# Fitting a nanobody to a phage head-tail connector protein

How do you cover a greasy patch on a protein without stranding the charges around it? The phage gp6-like head-tail connector protein from Dysosmobacter poses this problem. Its helices display leucine, isoleucine and phenylalanine, flanked by charged residues and a polar loop. A binder must fit the nonpolar surface closely while leaving each charge either a partner or access to water.

All structures and binding outcomes here are computed, not measured.

Target sequence: MALTDERRESLLAYCNLTELADDPEVKLLIPIFYAGTVGYMEGAGVTRSESDANRAALYDLCVNAMVLDAWDNRDTKEPVSQAAENPAFRRSLNQLKRTEPAVSDSDT

Starting nanobody: QVQLQESGGGLVQAGGSLRLSCAASGTISIFEFLGWYRQAPGKERELVAGIDSDGETSYADSVKSRFTISRDNAKNTVYLQMNSLKPEDTAVYYCAALELTPGARFYWGQGTQVTVSS

Structure prediction before any mutation:
């Protein structure tokens, strides 16, 4: 999933990186962290709603928190996710998991 | 386990060239990011050059046009061609690799010394 210019702008603002938008490390790593975070959400069984603005906003906040965490800890030998230990983040992710729209895959 | 091995550092006269190499072992995955950082004594580590799995590159302004990063995905190896070296380029150069997992994981080499004499 590609990072749109609008989404990148909001993501940089969340990470307090707006003034560094042209920094070579930011330009290369932030899109990579975003793609990895979206992949994590897929692996967790969570999708972004195109029609439910509240669910989309919560999804984006979870992605934002994980990207910031990856950025803040990019030079740490022991990868400790501080987002995963944040209670507000965990409540948001759990709500997304519990409210994931039903998959219509059963004919029985 | 992933290990990164740098090579190609050393002593060189100003205006000279070096080519750094960093080979990754312990995985068959293509890293989403490979890069070279450097750290001079008393200074913070800085990104010198980076390259993603699609071949997009980014360079520090101080090395633009003089350094070229490239990667060979078949060998899981990243290279840094360093031309027109200056004494200011003297530093320990570190290879870094990013493996995308939950929380993103960086791997770091031990570093290779580059010394540019006048």
């Amino acid at each position: 999933m590609a990072l749109t210019d609008e989404r990148r702008e909001s993501l940089l603002a969340y990470c307090n990186l707006t003034e560094l938008a042209d920094d070579p490390e930011v330009k290369l790593l932030i899109p990579i962290f975003y793609a990895g975070t979206v992949g994590y959400m897929e692996g967790a069984g969570v999708t972004r709603s195109e029609s439910d603005a509240n669910r989309a906003a919560l999804y984006d906040l979870c992605v934002n928190a994980m990207v910031l965490d990856a950025w803040d800890n990019r030079d740490t030998k022991e990868p400790v996710s501080q987002a995963a230990e944040n209670p507000a983040f965990r409540r948001s992710l759990n709500q997304l998991k519990r409210t994931e729209p039903a998959v219509s895959d059963s004919d029985t | 386990q992933v290990q990164l091995q740098e090579s190609g550092g050393g002593l060189v006269q100003a205006g000279g060239s070096l080519r750094l190499s960093c080979a990754a072992s312990g995985t068959i995955s293509i890293f989403e990011f490979l890069g070279w950082y450097r750290q001079a004594p008393g200074k913070e580590r800085e990104l010198v050059a980076g390259i993603d799995s699609d071949g997009e590159t980014s360079y520090a302004d101080s090395v633009k046009s003089r350094f070229t990063i490239s990667r060979d995905n078949a060998k899981n190896t990243v290279y840094l061609q360093m031309n027109s070296l200056k004494p200011e380029d003297t530093a320990v150069y570190y290879c870094a690799a990013l493996e995308l997992t939950p929380g993103a994981r960086f791997y770091w080499g031990q570093g290779t010394q580059v010394t540019v004499s006048s």

Residues are numbered sequentially along each chain, not by an antibody scheme. Both chains have an F33, so keep track of which is meant.

In the starting model, the binder's F33, in CDR1, rests against target L28, L29 and I32. CDR2 and the framework cover target P24, E25 and L28, with binder Y37 hydrogen-bonding to E25. CDR3 spreads from target L29 and F33 to the loop that begins at R74.

Every mutation is in the binder. Each mutant is built on, and compared with, the reference: the best design up to that point, initially the starting nanobody.

## 1. D52→F/P102→I

Predicted engagement of the target wanes with D52→F/P102→I. In the reference, CDR2's D52 lies against target L28 and I32, and CDR3's P102 against target Y40. Phenylalanine looks suited to such nonpolar neighbours, but it needs far more room, and removing proline loosens a loop. The mutant has no reliable pose, so neither explanation can be checked.

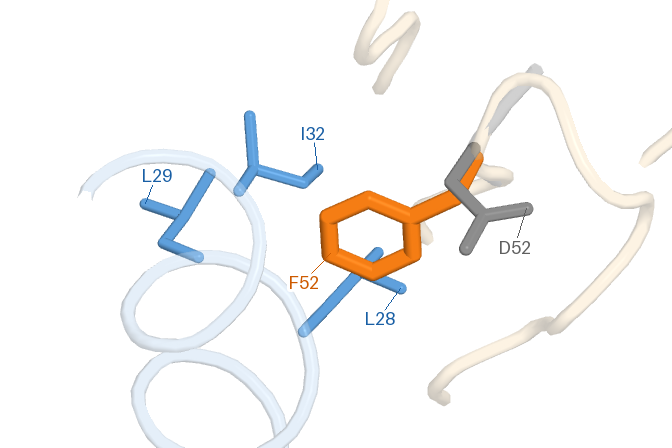
D52→F overlaid on the reference pose near target L28, L29 and I32, with the old side chain gray, the new one orange and target residues blue, as in all close-ups. Dashes in these pictures mark polar contacts in a single prediction; some don't hold up in repeat predictions, and the text doesn't count them.

## 2. S58→F/P102→I

Versus the reference, S58→F/P102→I is predicted to be a much weaker binder. S58, in CDR2, touches target P24 and L28 and hydrogen-bonds to the P24 backbone. Phenylalanine cannot make that bond and may crowd the site, though no trustworthy pose shows this. P102→I is common to both mutants so far, but is never tested alone.

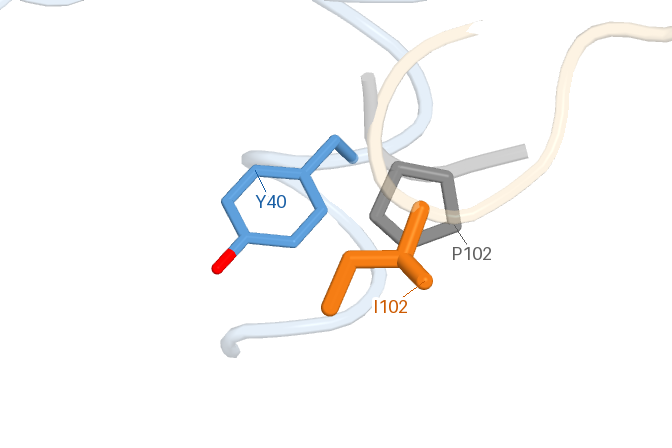
P102→I overlaid on the reference pose beside target Y40.

## 3. G103→N/R105→H

For G103→N/R105→H, the prediction is essentially no change in affinity. In CDR3, histidine lies against target P79 just as arginine does, and asparagine merely brushes target S81 where glycine has no steady contact. This edge of the interface seems tolerant, but the reference stays.

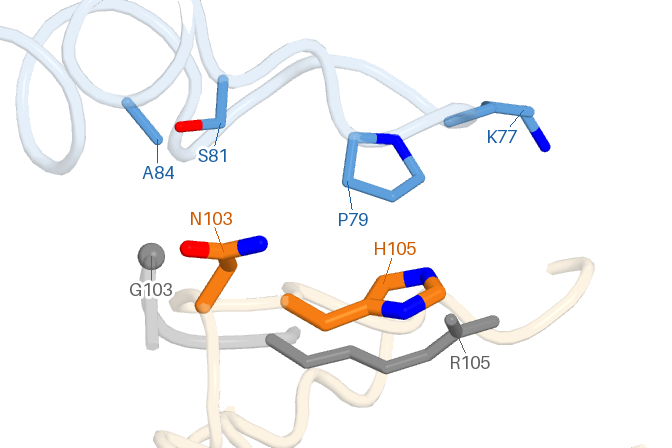
G103→N and R105→H with target K77, P79, S81 and A84.

## 4. E32→L/E56→W

Modelled engagement falls with E32→L/E56→W. The binder's E32, in CDR1, only grazes target I32, and its E56, in CDR2, only grazes target L28. Hydrophobic replacements might extend such contacts, yet the mutant cannot be placed with confidence. Losing two glancing contacts does little to explain the result.

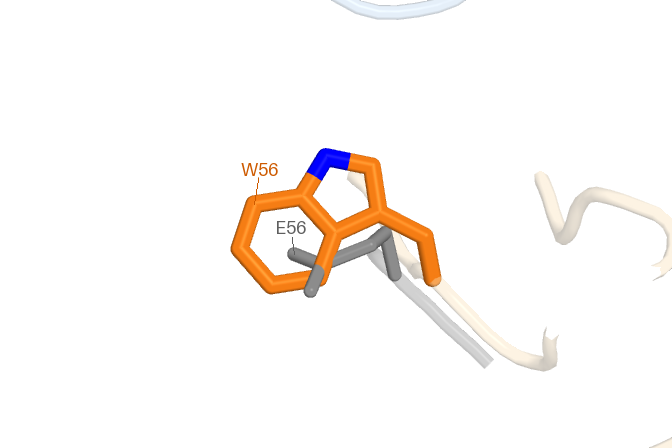
E56→W, with no target residue close enough to be drawn.

## 5. S58→T/L100→Y

Compared with the reference, S58→T/L100→Y probably binds far more weakly. Threonine keeps the hydroxyl that serine offers to the target's P24 backbone, but adds a branch. L100, in CDR3, sits against target G36, where the lack of a side chain lets it approach the helix closely, and tyrosine may not fit. With no dependable pose, either could be responsible.

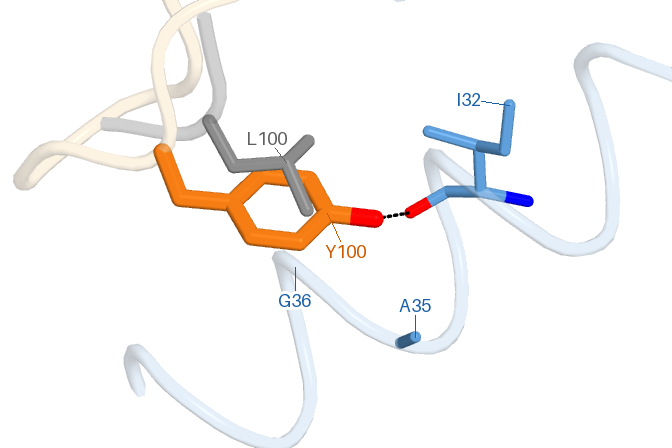
L100→Y with target I32, A35 and G36.

## 6. E32→W/F33→T

E32→W/F33→T brings a predicted loss of affinity. The binder's F33 spans target L28, L29 and I32, and threonine is probably too small to cover all three. Tryptophan meanwhile adds bulk at a position that only skims target I32. The modelling settles on no clear pose, and moving the aromatic ring one place along does not appear to compensate.

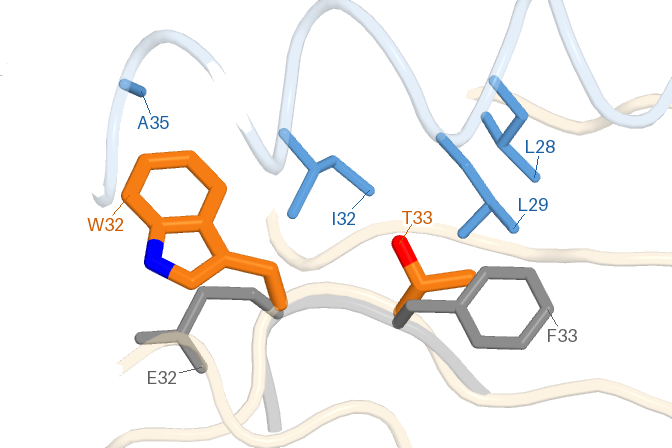
E32→W and F33→T overlaid on the reference pose near target L28, L29, I32 and A35.

## 7. S58→L/F106→M

Engagement by S58→L/F106→M is predicted to weaken. F106, in CDR3, lies against target L29, F33 and R74, where a flat ring can meet both hydrocarbon and arginine. Methionine is nonpolar but flexible and ringless, while leucine at 58 gives up the hydrogen bond to target P24. The new contacts are unknown because the pose is uncertain.

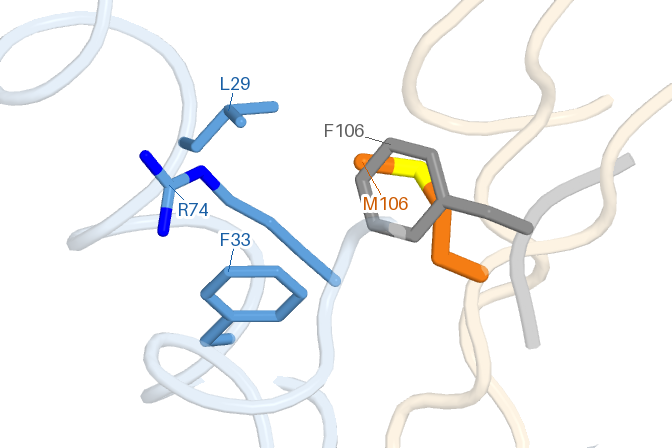
F106→M with target L29, F33 and R74.

## 8. G50→S/F106→L

Against the reference, G50→S/F106→L is expected to be much the weaker binder, and it lacks a credible pose. G50, in CDR2, just reaches target L28, and there may be little room for a side chain. Leucine again removes the ring facing target L29, F33 and R74. This hints that hydrophobicity alone is not enough at 106.

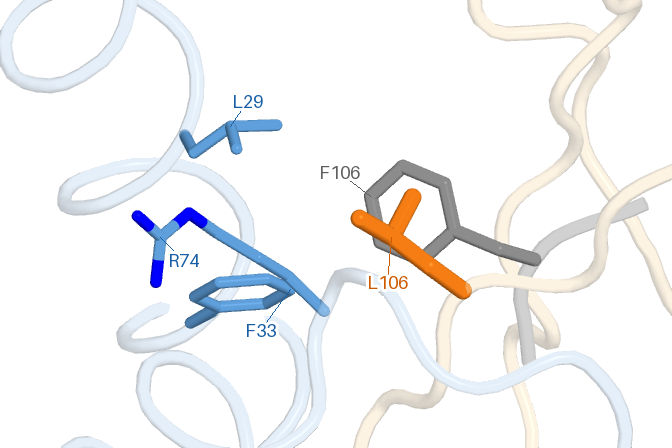
F106→L with target L29, F33 and R74.

## 9. E32→I/L98→M

The predicted outcome for E32→I/L98→M is lower affinity. Here there is a pose to read: the binder's new isoleucine makes fuller contact with target I32 than glutamate does, and methionine in CDR3 keeps leucine's contact with target F33. These contacts do not explain the loss. A closer hydrophobic contact need not mean a better design.

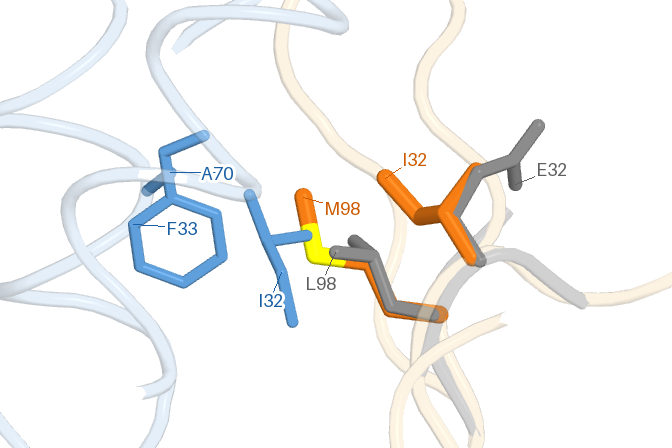
E32→I and L98→M with target I32, F33 and A70, the reference binder overlaid on the mutant's pose.

## 10. D52→L/S58→T

Computed engagement declines with D52→L/S58→T. Leucine replaces the aspartate beside target L28 and I32, threonine replaces the serine beside target P24, and no firm pose emerges. Both purely hydrophobic replacements at 52 have now appeared in weaker mutants, although S58→T could account for this one.

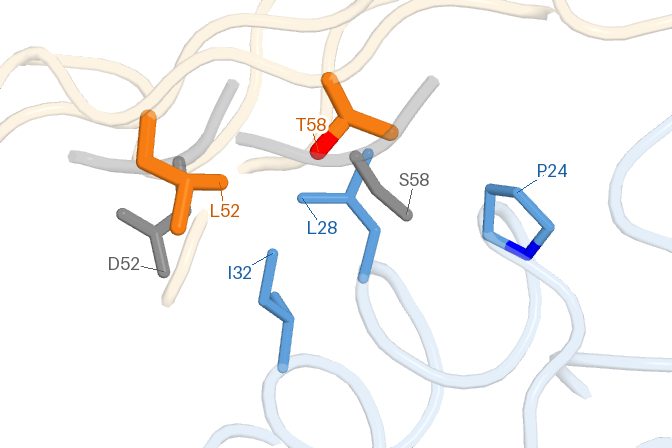
D52→L and S58→T with target P24, L28 and I32.

## 11. F33→W/A104→V

Relative to the reference, F33→W/A104→V is predicted to bind far less well. Both mutations enlarge residues already in contact: binder F33 with target L28, L29 and I32, and CDR3's A104 with target F33. Overfilling a snug fit is a plausible cause, but the mutant has no reliable placement to confirm it.

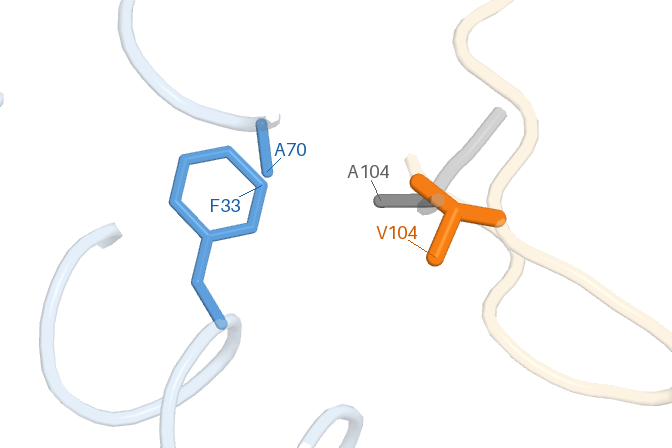
A104→V overlaid on the reference pose near target F33 and A70.

## 12. L100→T/F106→E

For L100→T/F106→E, a large loss of affinity is predicted. Threonine offers less nonpolar surface to target G36. Glutamate could in principle pair with target R74, but would also put a charge beside target L29 and F33, where shedding water is costly. No convincing pose is found.

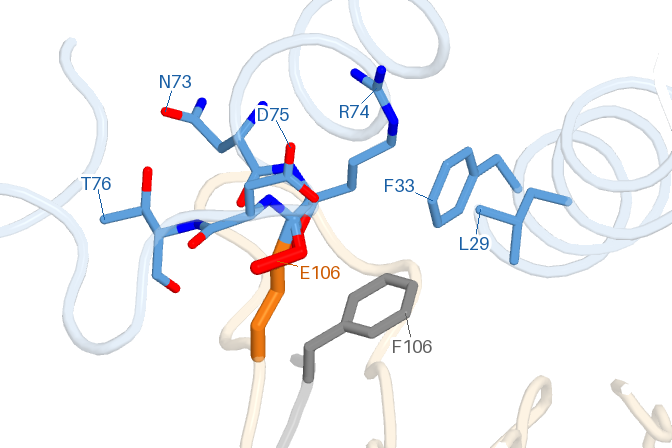
F106→E with target L29, F33, N73, R74, D75 and T76.

## 13. S58→T/F106→Y

Predicted engagement drops sharply with S58→T/F106→Y, and the pose is unresolved. Both changes look conservative: a methyl group added near target P24 and a hydroxyl added to the ring facing target L29, F33 and R74. Every mutant carrying S58→T has fared worse, so we cannot conclude that tyrosine itself is at fault.

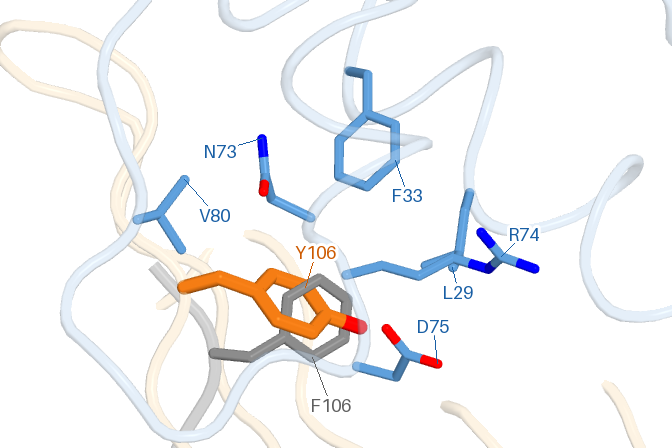
F106→Y with target L29, F33, N73, R74, D75 and V80.

## 14. D52→T/F106→W

Versus the reference, D52→T/F106→W is probably the stronger binder. Tryptophan keeps the contacts with target L29, F33 and R74 while presenting a broader ring. Threonine stays against target L28, lets go of target I32, and removes a charge from nonpolar surroundings. Either could explain the gain.

Elsewhere, binder W108 gains contact with target K77, and binder S58 loses its hydrogen bond to target P24, so that bond is apparently dispensable. This mutant becomes the reference.

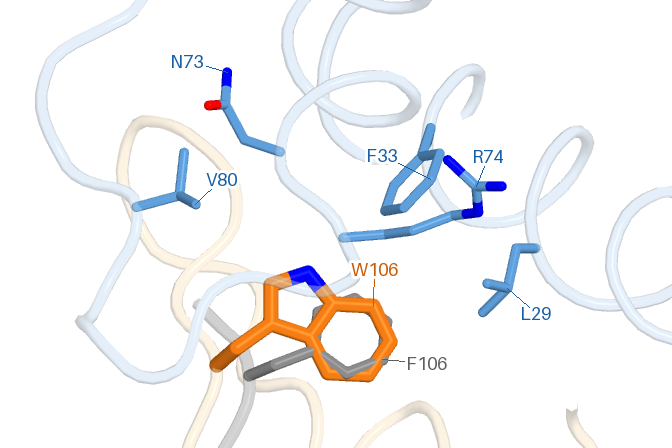
F106→W with target L29, F33, N73, R74 and V80.

## 15. E32→Q/A104→P

E32→Q/A104→P yields a predicted gain of affinity. Glutamine grazes target I32 just as glutamate does. A104 by now only skims target F33, A70, V80 and S81; proline retains just the A70 contact, and binder R105 leaves target P79.

The contacts therefore do not explain the gain. Proline may steady CDR3, or losing a charge may help against this acidic target. Both mutations pass into the reference.

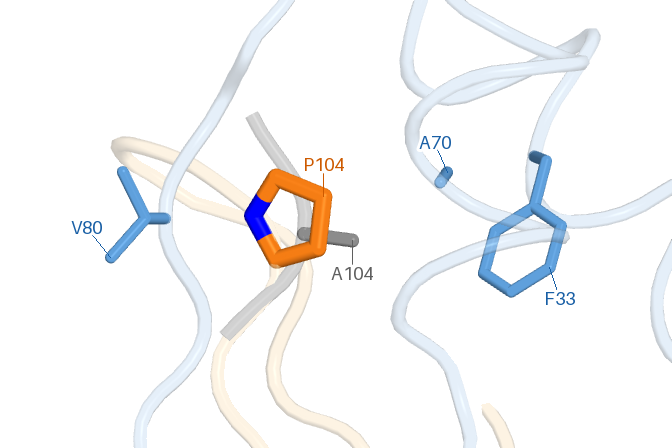
A104→P with target F33, A70 and V80.

## 16. Y59→F/L98→V

Modelled engagement wanes with Y59→F/L98→V. Position 59, in CDR2, brushes target P24 with either ring, but the shorter valine loses leucine's steady contact with target F33. The pose shifts, bringing binder P104 onto target A70 and taking binder S58 off target P24. Lost reach at 98 is the likelier cause, though it is not isolated.

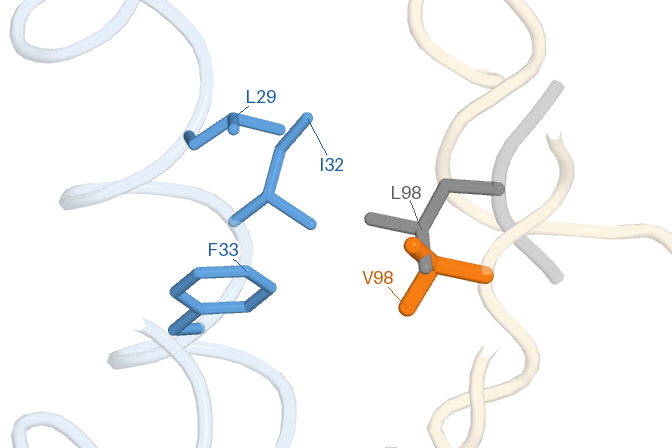
L98→V with target L29, I32 and F33.

## 17. S58→W/L100→K

Next to the reference, S58→W/L100→K is predicted to be a far weaker binder. Tryptophan puts the largest side chain where serine fits against target P24 and L28. Lysine brings a charge to position 100, which now lies against target I32. Crowding and charge burial are both plausible, but there is no dependable pose to inspect.

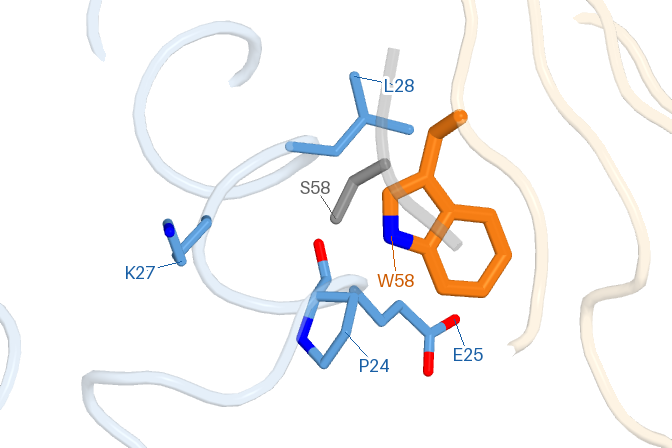
S58→W with target P24, E25, K27 and L28.

## 18. E56→I/Y59→V

For E56→I/Y59→V, the prediction is reduced affinity. In the current reference E56 rests against target L28, whereas isoleucine only grazes it, perhaps lacking glutamate's reach. Valine still brushes target P24, as tyrosine does. Binder R105 regains target P79, which is evidently not enough to compensate.

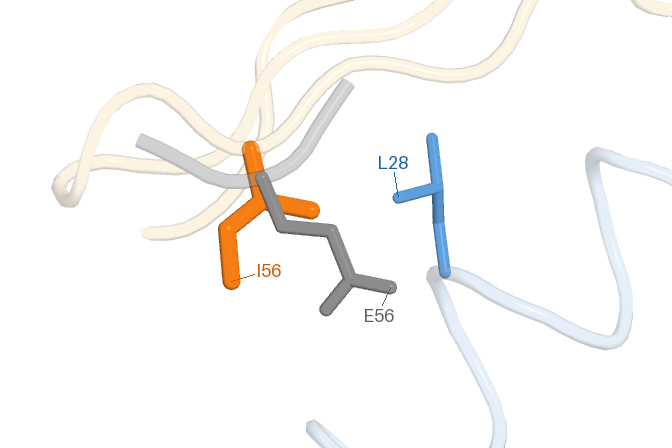
E56→I beside target L28.

## 19. G55→D/S58→D

Predicted engagement intensifies with G55→D/S58→D. Aspartate at 58 keeps serine's contacts with target P24 and L28 and adds a salt bridge to target K27. Position 55, also in CDR2, has no steady contact before or after. The salt bridge is the natural explanation, though an indirect contribution from D55 cannot be excluded. Both mutations are kept.

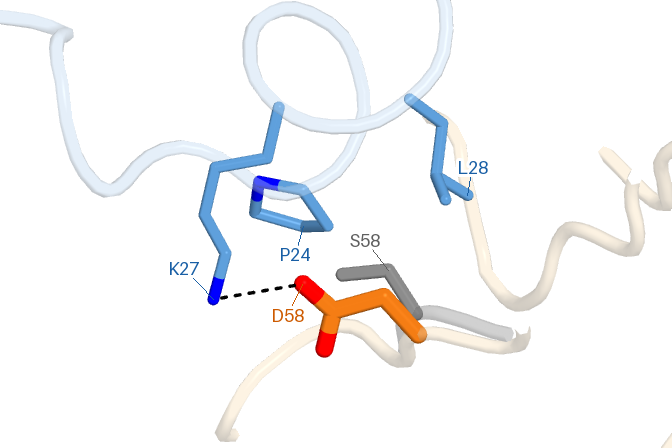
S58→D with target P24, K27 and L28.

## The resulting design

The best design overall is mutant 19, which carries E32→Q/D52→T/G55→D/S58→D/A104→P/F106→W. It is predicted to bind far better than the starting nanobody, and its interface is modelled with moderate confidence.

Final sequence: QVQLQESGGGLVQAGGSLRLSCAASGTISIFQFLGWYRQAPGKERELVAGITSDDETDYADSVKSRFTISRDNAKNTVYLQMNSLKPEDTAVYYCAALELTPGPRWYWGQGTQVTVSS

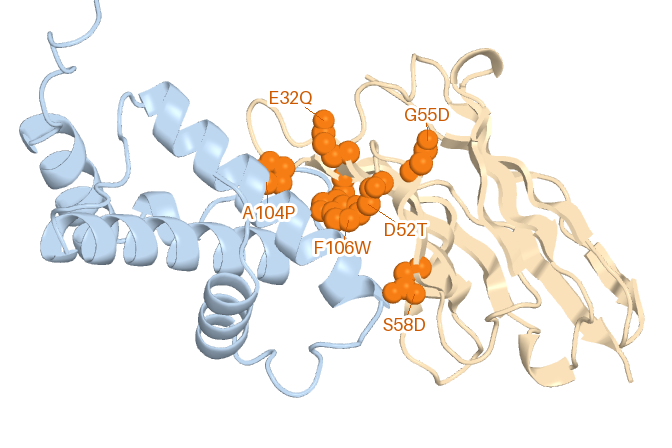
The whole final complex, with the target pale blue, the binder pale orange and side chains that differ from the start as orange spheres.

## What this target wants from a binder

The predictions favor a closely fitted nonpolar centre. Binder F33 covers target L28, L29 and I32, L98 meets target F33, and L100 and T52 meet target I32 in the final model. At 106 they favor tryptophan, which lies against target L29 and R74 and, in that model, hydrogen-bonds to the R74 backbone.

Around this centre they favor complementary polar groups. Binder D58 pairs with target K27, R45 with target D75, and R105 with target E78, although histidine at 105 is tolerated in an earlier design. The framework contributes too: Y37 hydrogen-bonds to target E25, L47 covers target P24 and E25, and W108 rests on target D75. Glutamine at 32 and proline at 104 are favored together, for reasons the contacts leave open.

The predictions discourage large hydrophobic residues at binder positions 32, 52, 56 and 58, threonine at 58, loss of the ring at 106, and the replacements tried for F33, L98, L100 and P102. Because mutations come in pairs, each warning is an inference. Overall, the models favor preserving the nonpolar fit and matching the charges at its rim over making the rim greasier.